Scientist: A cysteine sits on a helix of our target, a ferredoxin from Hyphomonadaceae, with both hydrophobic and charged neighbours. What does a nanobody need to cover that site?

The target sequence is: MAYRIHIHRRSTHWAKPSEGNITLDEVKALALKYPYLDFVEREERVGIGQCCGGKVCWTDDNILMGFQFAEGQLTADYVDDETVCRALYLAGLLKAKVQGDEGEFYRAGADGVEHYKS

The starting nanobody is: QVQLQESGGGLVQAGGSLRLSCAASGRTSSIAVMGWFRQAPGKEREFVATVSLIDGDIVYADFVKGRFTLSRDNAKNMVYLQMNSLKPEDTAVYYCGAKTFPGYQRYVRLYGYWGQGTQVTVSS

In silico complex, binder last:
């Protein structure tokens, strides 16, 4: 199973959606406000291009560092320090948290990213 | 693609001043953060000062202590570093760096575009 990170507003990323959602409207608003972000809805924009449907994408050619929107959360399959930094930035805009599949939460450190358990 | 070109380096006596310039060209609309880094011989490249072109936030390294001032000219896609009260330990190659998403301005490894560098030498 690939390790993933999640941007969410719940106690843990596997908690029920009723604990809190990032809404589709909020995600669309980010893409409209910030020129380095795009959001492609699944059905209309799933064609030949950089972004797949239902995904927050970066316009700087780094499509692997994009985030799938589903069930009130954003999820990335490709994880390295840069992807975590991009996730932490998005989480800040969404007043959300970044958590990995093993339950660790992420935050910015002095010279990189750190993780912790709550 | 983004190209960055530095200028303004040179030799100066301790206590003196220099002004560095960085011109961005190419896909400049993709730049979110731009600014200055330095690398002394035998050391790793370190953050000096950067500005977010999205919201104007300027961040300085602690060692700057008010001696350097970062500014920009949006019309010309230029950033400047005014360096005052220079010390011998400021001697380094100064690089202009840019990255395509905002935030995390101090994290050197997140910058994907670099100039070729300009030498600053401060004699005692």
């Amino acid at each position: 199973m690939a390790y993933r990170i999640h941007i969410h507003r719940r106690s843990t990323h596997w908690a029920k959606p009723s604990e809190g959602n990032i809404t589709l409207d909020e995600v669309k608003a980010l893409a409209l406000k910030y020129p380095y972000l795009d959001f492609v809805e699944r059905e209309e924009r799933v064609g030949i291009g950089q972004c797949c449907g239902g995904k927050v994408c970066w316009t700087d050619d780094n499509i692997l560092m994009g985030f799938q929107f589903a069930e009130g959360q954003l999820t990335a399959d490709y994880v390295d320090d840069e992807t975590v930094c991009r996730a932490l930035y998005l989480a800040g805009l969404l007043k959300a948290k970044v958590q990995g599949d093993e339950g660790e939460f992420y935050r910015a450190g002095a010279d990189g990213v750190e993780h912790y358990k709550s | 693609q983004v190209q960055l070109q530095e200028s303004g380096g040179g030799l100066v006596q301790a206590g003196g001043s220099l002004r560095l310039s960085c011109a961005a060209s190419g896909r400049t609309s993709s730049i979110a953060v731009m600014g200055w880094f330095r690398q002394a011989p035998g050391k790793e490249r370190e953050f000096v000062a950067t500005v977010s072109l999205i919201d104007g936030d300027i961040v300085y390294a602690d060692f700057v202590k008010g001696r350097f001032t970062l500014s920009r000219d949006n019309a010309k896609n230029m950033v400047y570093l005014q360096m005052n009260s220079l010390k011998p330990e400021d001697t380094a190659v100064y690089y202009c760096g840019a990255k395509t998403f905002p935030g995390y301005q101090r994290y050197v490894r997140l910058y994907g575009y670099w100039g070729q560098g300009t030498q600053v030498t401060v004699s005692s």

Colleague: Every verdict on binding comes from a prediction, and the structures too are computed, not measured. Numbering runs sequentially along each chain, with no antibody scheme. Each trial changes the template, meaning the best nanobody so far.

Scientist: In the nanobody's CDR3 loop, Leu110 rests against that cysteine, target Cys85, and against Glu82. What does p.Leu110Phe do?

Colleague: It ranks worse, so leucine stays. No reliable pose emerges, which leaves the cause unclear.

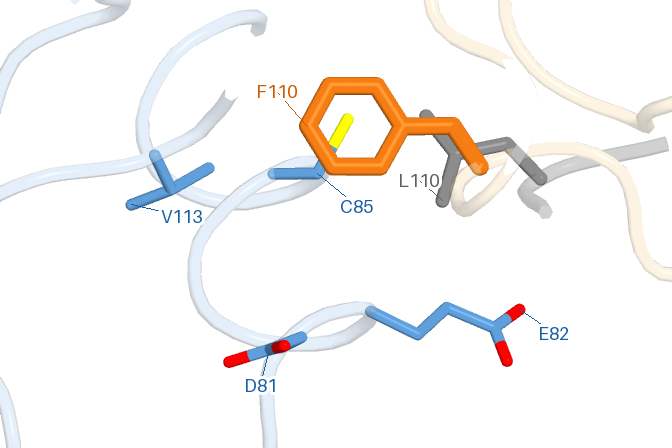
The change p.Leu110Phe is shown with the old side chain gray, the new one orange, and target Asp81, Glu82, Cys85 and Val113 blue. Dashes in these pictures mark polar contacts in a single prediction; a bond that most other predictions lack is treated as absent in the text.

Scientist: CDR3's Tyr104 touches target Cys85, Leu88, Tyr89 and Ala108. How about p.Tyr104Phe?

Colleague: Predicted affinity increases, and this becomes the template. Phenylalanine keeps those contacts except Tyr89. This largely nonpolar patch probably suits a ring with no hydroxyl to bury.

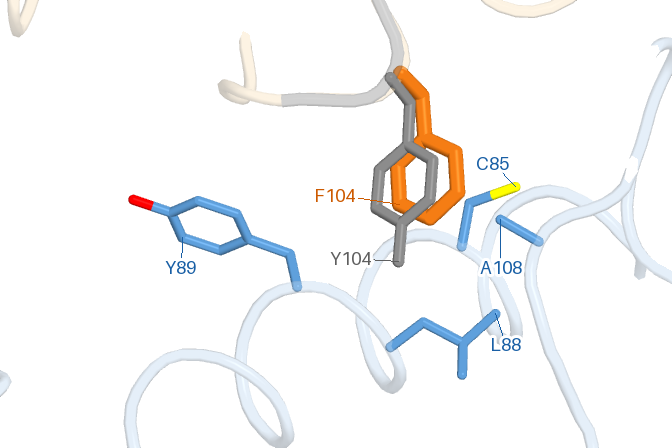
Target Cys85, Leu88, Tyr89 and Ala108 appear with p.Tyr104Phe.

Scientist: What about p.Phe101Leu with p.Tyr107Leu, both in CDR3? Phe101 touches target Trp58, Glu82, Cys85 and Arg86. Tyr107 touches target Cys85, Asp111 and Gly112, and hydrogen-bonds to the backbone of Gly109 and Gly112.

Colleague: The pair ranks better and is carried forward. Leu101 trades target Glu82 for Tyr89, while Leu107 keeps only its packing against Asp111 and Gly112. Elsewhere, binder Ser30 meets target Tyr36, and binder Thr100 and Tyr113 gain hydrogen bonds to target Trp58 and Asp60, respectively. Smaller side chains may let the loop settle, but this trial cannot divide the credit.

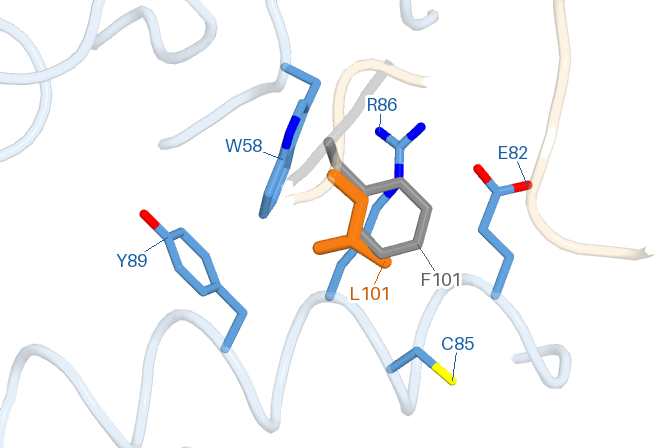
Here p.Phe101Leu is drawn with target Trp58, Glu82, Cys85, Arg86 and Tyr89.

Scientist: So Ser30, in CDR1, now touches target Tyr36. What follows from p.Ser30Ile?

Colleague: A large increase in predicted affinity, and a new template. Isoleucine keeps Tyr36 and also reaches target Thr59 and Asp60, probably filling space that serine leaves empty.

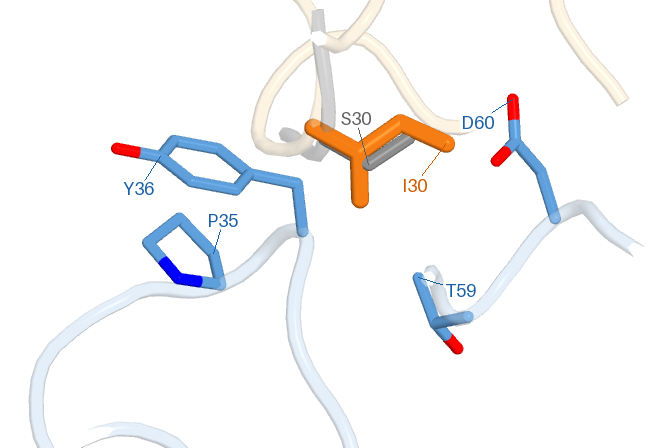
Target Pro35, Tyr36, Thr59 and Asp60 accompany p.Ser30Ile.

Scientist: CDR1's Arg27 hydrogen-bonds to target Thr59. How does p.Arg27Phe fare?

Colleague: It is inferior by the score, so arginine remains. The ring finds no lasting contact and cannot make that hydrogen bond, which likely explains the cost.

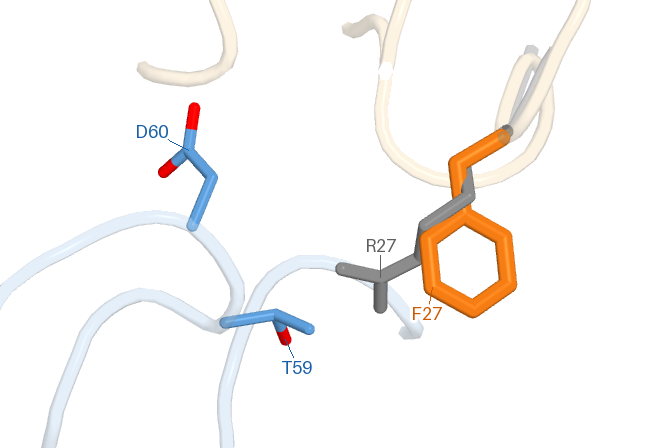
This view shows p.Arg27Phe with target Thr59 and Asp60.

Scientist: Binder Phe104 lies against target Cys85, Leu88 and Ala108. And with p.Phe104Ala?

Colleague: Predicted affinity decreases sharply. Alanine only grazes Ala108, and the nanobody shifts. Its Ile54 gains target Tyr89, but its Gln1, Ile30 and Leu101 lose target Asp60, Thr59 and Trp58, respectively. The ring seems to anchor the whole pose, and the template keeps it.

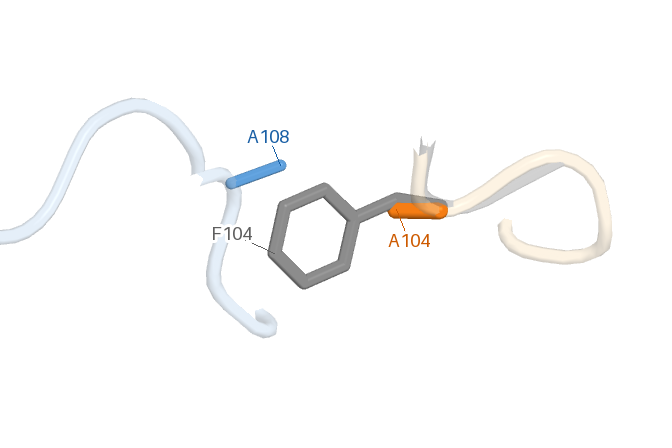
Target Ala108 appears with p.Phe104Ala, the old binder laid onto the new pose.

Scientist: Binder Ile30 spans target Tyr36, Thr59 and Asp60. What about p.Ile30Phe?

Colleague: That ranks worse. Phenylalanine touches target Pro35 and Thr59 but gives up Tyr36 and Asp60. Binder Gln1 also loses Asp60, and binder Arg27 its hydrogen bond. Shape apparently matters here as well as hydrophobicity.

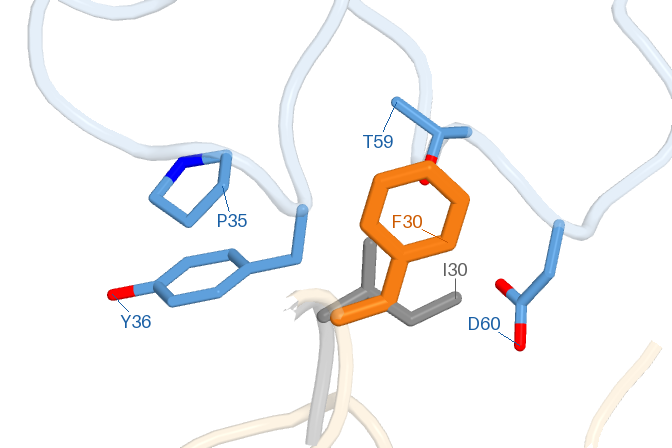
Here p.Ile30Phe is drawn with target Pro35, Tyr36, Thr59 and Asp60.

Scientist: Binder Leu101 contacts target Trp58, Cys85, Arg86 and Tyr89. What happens with p.Leu101Phe, restoring the original residue?

Colleague: It is far inferior by the score. The ring misses Tyr89, while binder Gln1 and Ile30 lose target Asp60 and Thr59, respectively. This isolates position 101: in the current template, leucine seems to fit where a broader, flat ring disturbs other contacts.

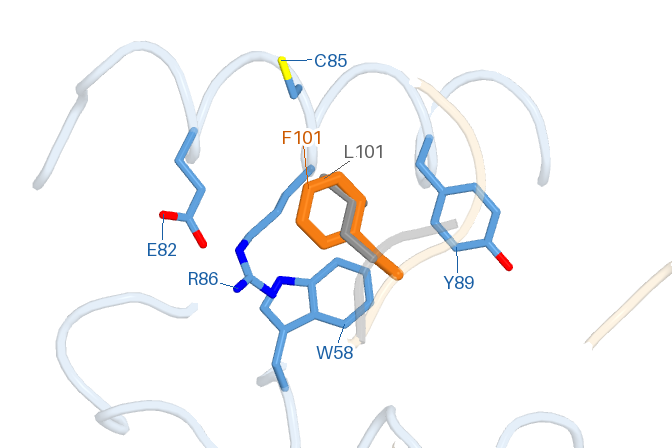
Target Trp58, Glu82, Cys85, Arg86 and Tyr89 accompany p.Leu101Phe.

Scientist: Take p.Ile30Gln with p.Phe104Met. The isoleucine covers target Tyr36, Thr59 and Asp60, and the phenylalanine covers Cys85, Leu88 and Ala108.

Colleague: Together they rank far worse, with no dependable placement on the target. Added polarity or flexibility could loosen those patches, but neither change can be singled out.

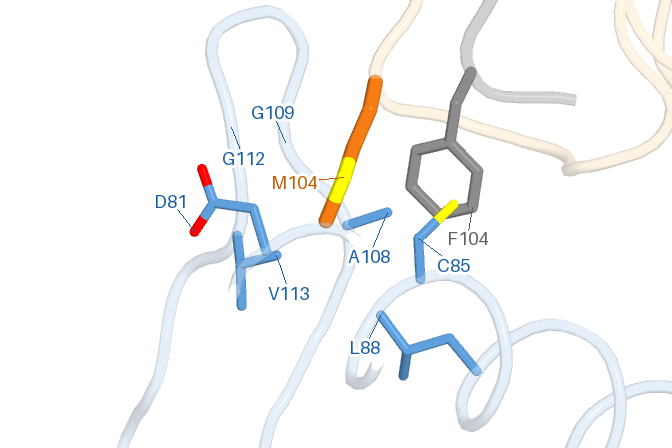
This view shows p.Phe104Met with target residues including Cys85, Leu88 and Ala108.

Scientist: And p.Ile30Ser with p.Arg109Ser? Binder Ile30 has those same partners, and CDR3's Arg109 forms a salt bridge with target Asp81.

Colleague: Predicted affinity decreases greatly. Ser30 retains only target Tyr36, Ser109 has no stable partner, and binder Arg27 loses its hydrogen bond. The earlier serine comparison suggests position 30 contributes, while the salt bridge's own worth remains unknown.

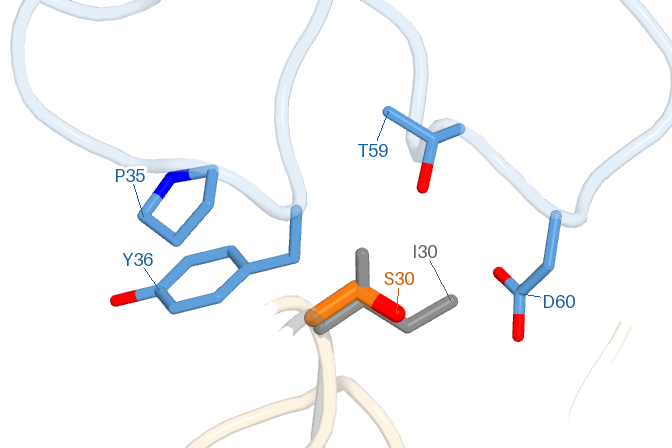
Target Pro35, Tyr36, Thr59 and Asp60 appear with p.Ile30Ser.

Scientist: What of p.Arg27Tyr with p.Phe104Thr? The arginine bonds to target Thr59, and the ring sits against Cys85, Leu88 and Ala108.

Colleague: That design ranks far worse, and its pose is uncertain. Both positions also suffer under the earlier single replacements of these residues, so either change could contribute.

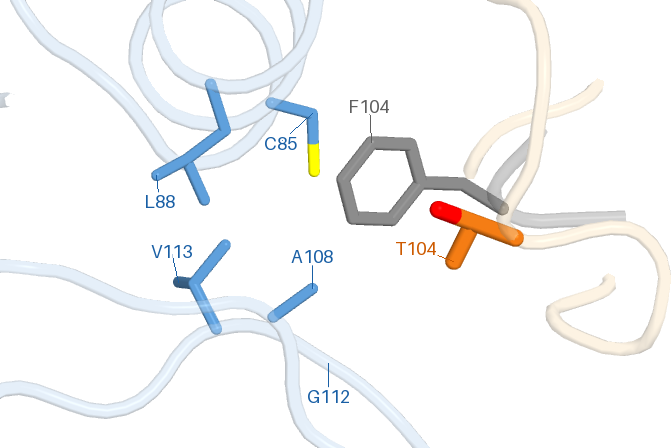
Here p.Phe104Thr is drawn with target Cys85, Leu88, Ala108, Gly112 and Val113.

Scientist: CDR2's Ile54 just brushes target Tyr36, while binder Leu101 meets target Trp58, Cys85, Arg86 and Tyr89. How do p.Ile54Phe and p.Leu101Gln do together?

Colleague: By the score, they are far inferior, and no trustworthy pose results. A polar amide may be costly between those aromatic residues, though the new CDR2 ring could also be responsible.

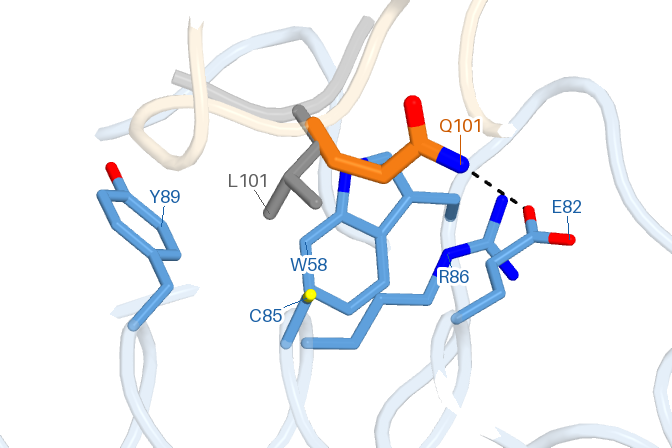
Target Trp58, Glu82, Cys85, Arg86 and Tyr89 accompany p.Leu101Gln.

Scientist: CDR1's Ala32 makes only glancing contact with target Tyr36. What does p.Ala32Tyr bring?

Colleague: A steep decrease in predicted affinity. The new tyrosine and binder Ile54 both lean on Tyr36, but binder Ile30 loses it, and binder Gln1 and Arg27 lose target Asp60 and Thr59. The added bulk probably displaces more useful contacts.

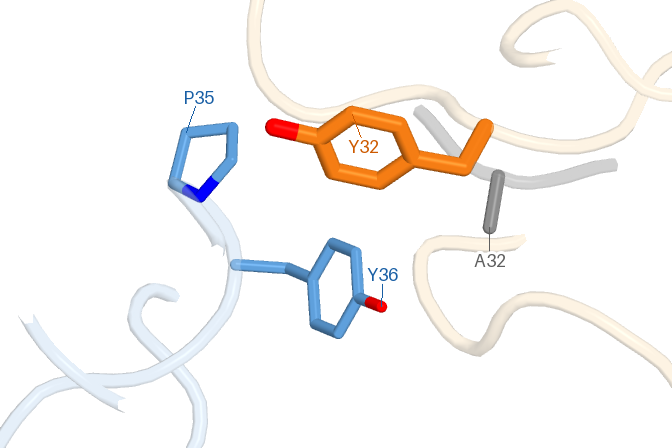
This view shows p.Ala32Tyr with target Pro35 and Tyr36.

Scientist: Binder Leu110 still rests on target Glu82 and Cys85. How about p.Leu110Ala?

Colleague: It ranks far worse and cannot be placed with confidence. Since phenylalanine also loses here, leucine's intermediate size may suit this helix surface.

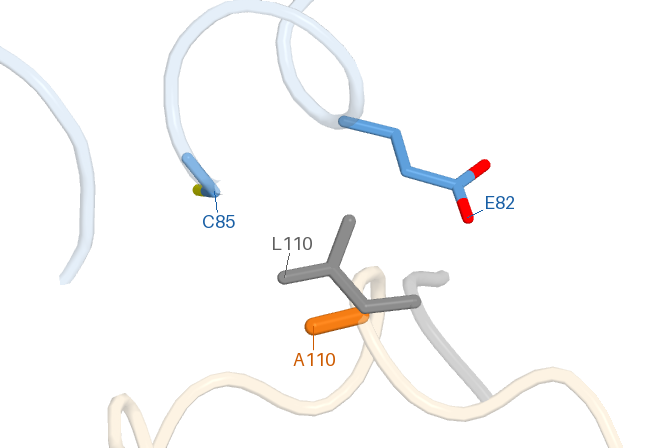
Target Glu82 and Cys85 appear with p.Leu110Ala.

Scientist: Consider p.Pro102Phe with p.Phe104Ala. CDR3's proline touches target Tyr36 and Tyr89, and its phenylalanine touches Cys85, Leu88 and Ala108.

Colleague: Predicted affinity decreases heavily, leaving no convincing pose. Alanine at 104 is already very costly alone, so this says little about the proline.

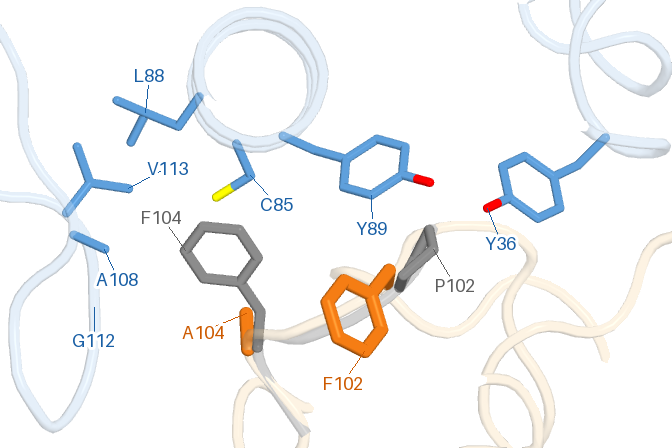
The variant with p.Pro102Phe and p.Phe104Ala is laid onto the earlier pose, with target residues including Tyr36, Cys85, Leu88, Tyr89 and Ala108.

Scientist: And p.Leu101Glu with p.Leu110Ile? The first leucine contacts target Trp58, Cys85, Arg86 and Tyr89, the second Glu82 and Cys85.

Colleague: The pair is far inferior by the score. Glu101 forms a salt bridge with target Arg86, but loses Cys85 and Tyr89 and lies near the similarly charged Glu82. Ile110 keeps leucine's partners and adds target Asp81. Binder Arg27 swaps its Thr59 bond for a salt bridge to target Asp60, which binder Thr100 releases. Repulsion and lost packing plausibly outweigh the new bridges, though the two changes are not separated.

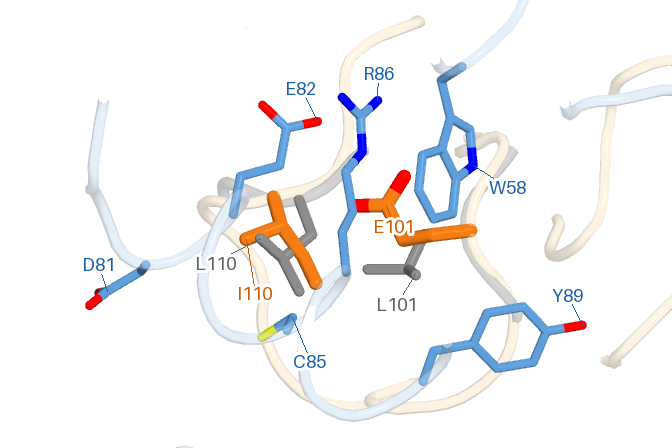
Target Trp58, Asp81, Glu82, Cys85, Arg86 and Tyr89 accompany p.Leu101Glu and p.Leu110Ile.

Scientist: CDR3's Thr100 touches and hydrogen-bonds to target Asp60, and makes a backbone hydrogen bond to Trp58. What does p.Thr100Leu do?

Colleague: It ranks worse. Leucine keeps the backbone bond and lies against target Tyr36, Trp58 and Asp60, while binder Ile30 trades target Asp60 for Pro35. The extra packing apparently fails to repay losing the hydroxyl's bond to Asp60.

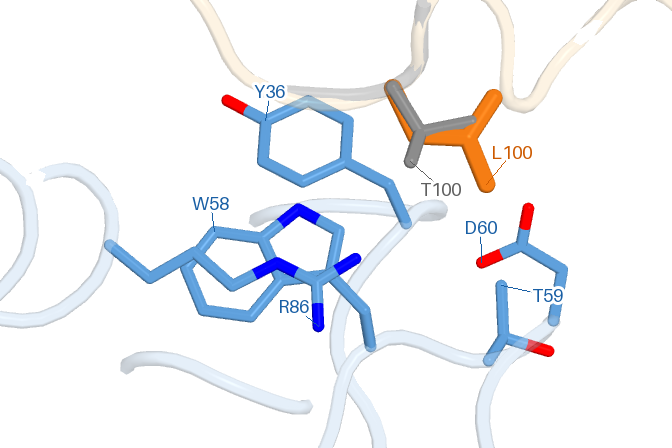
Here p.Thr100Leu is drawn with target Tyr36, Trp58, Thr59, Asp60 and Arg86.

Scientist: Which design is best overall?

Colleague: The template carrying p.Ser30Ile, p.Phe101Leu, p.Tyr104Phe and p.Tyr107Leu. It ranks far better than the start, and its interface is confidently predicted.

Its sequence is: QVQLQESGGGLVQAGGSLRLSCAASGRTSIIAVMGWFRQAPGKEREFVATVSLIDGDIVYADFVKGRFTLSRDNAKNMVYLQMNSLKPEDTAVYYCGAKTLPGFQRLVRLYGYWGQGTQVTVSS

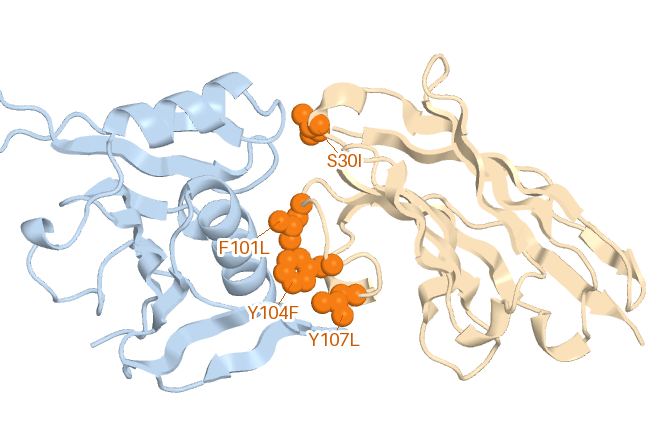
The whole complex shows the target pale blue and the binder pale orange, with side chains that differ from the start as orange spheres.

Scientist: So what does this target want from a binder?

Colleague: The predictions favor closely fitted hydrophobic side chains. Around target Cys85, that means phenylalanine at binder position 104 and leucines at 101 and 110. Across target Tyr36, Thr59 and Asp60, it means isoleucine at 30. They also favor keeping polar partners, with binder Arg27 bonding to target Thr59 and binder Thr100 to target Asp60. Binder Pro102, Leu107 and Arg109 make contacts too, but no trial isolates their value.

They argue against shrinking 30, 104 or 110, against aromatic rings at 27, 30, 32, 101 or 110, and, on paired changes only, against polar or acidic residues at 101. A new contact is a poor bargain in these predictions when it displaces a well-fitted neighbour.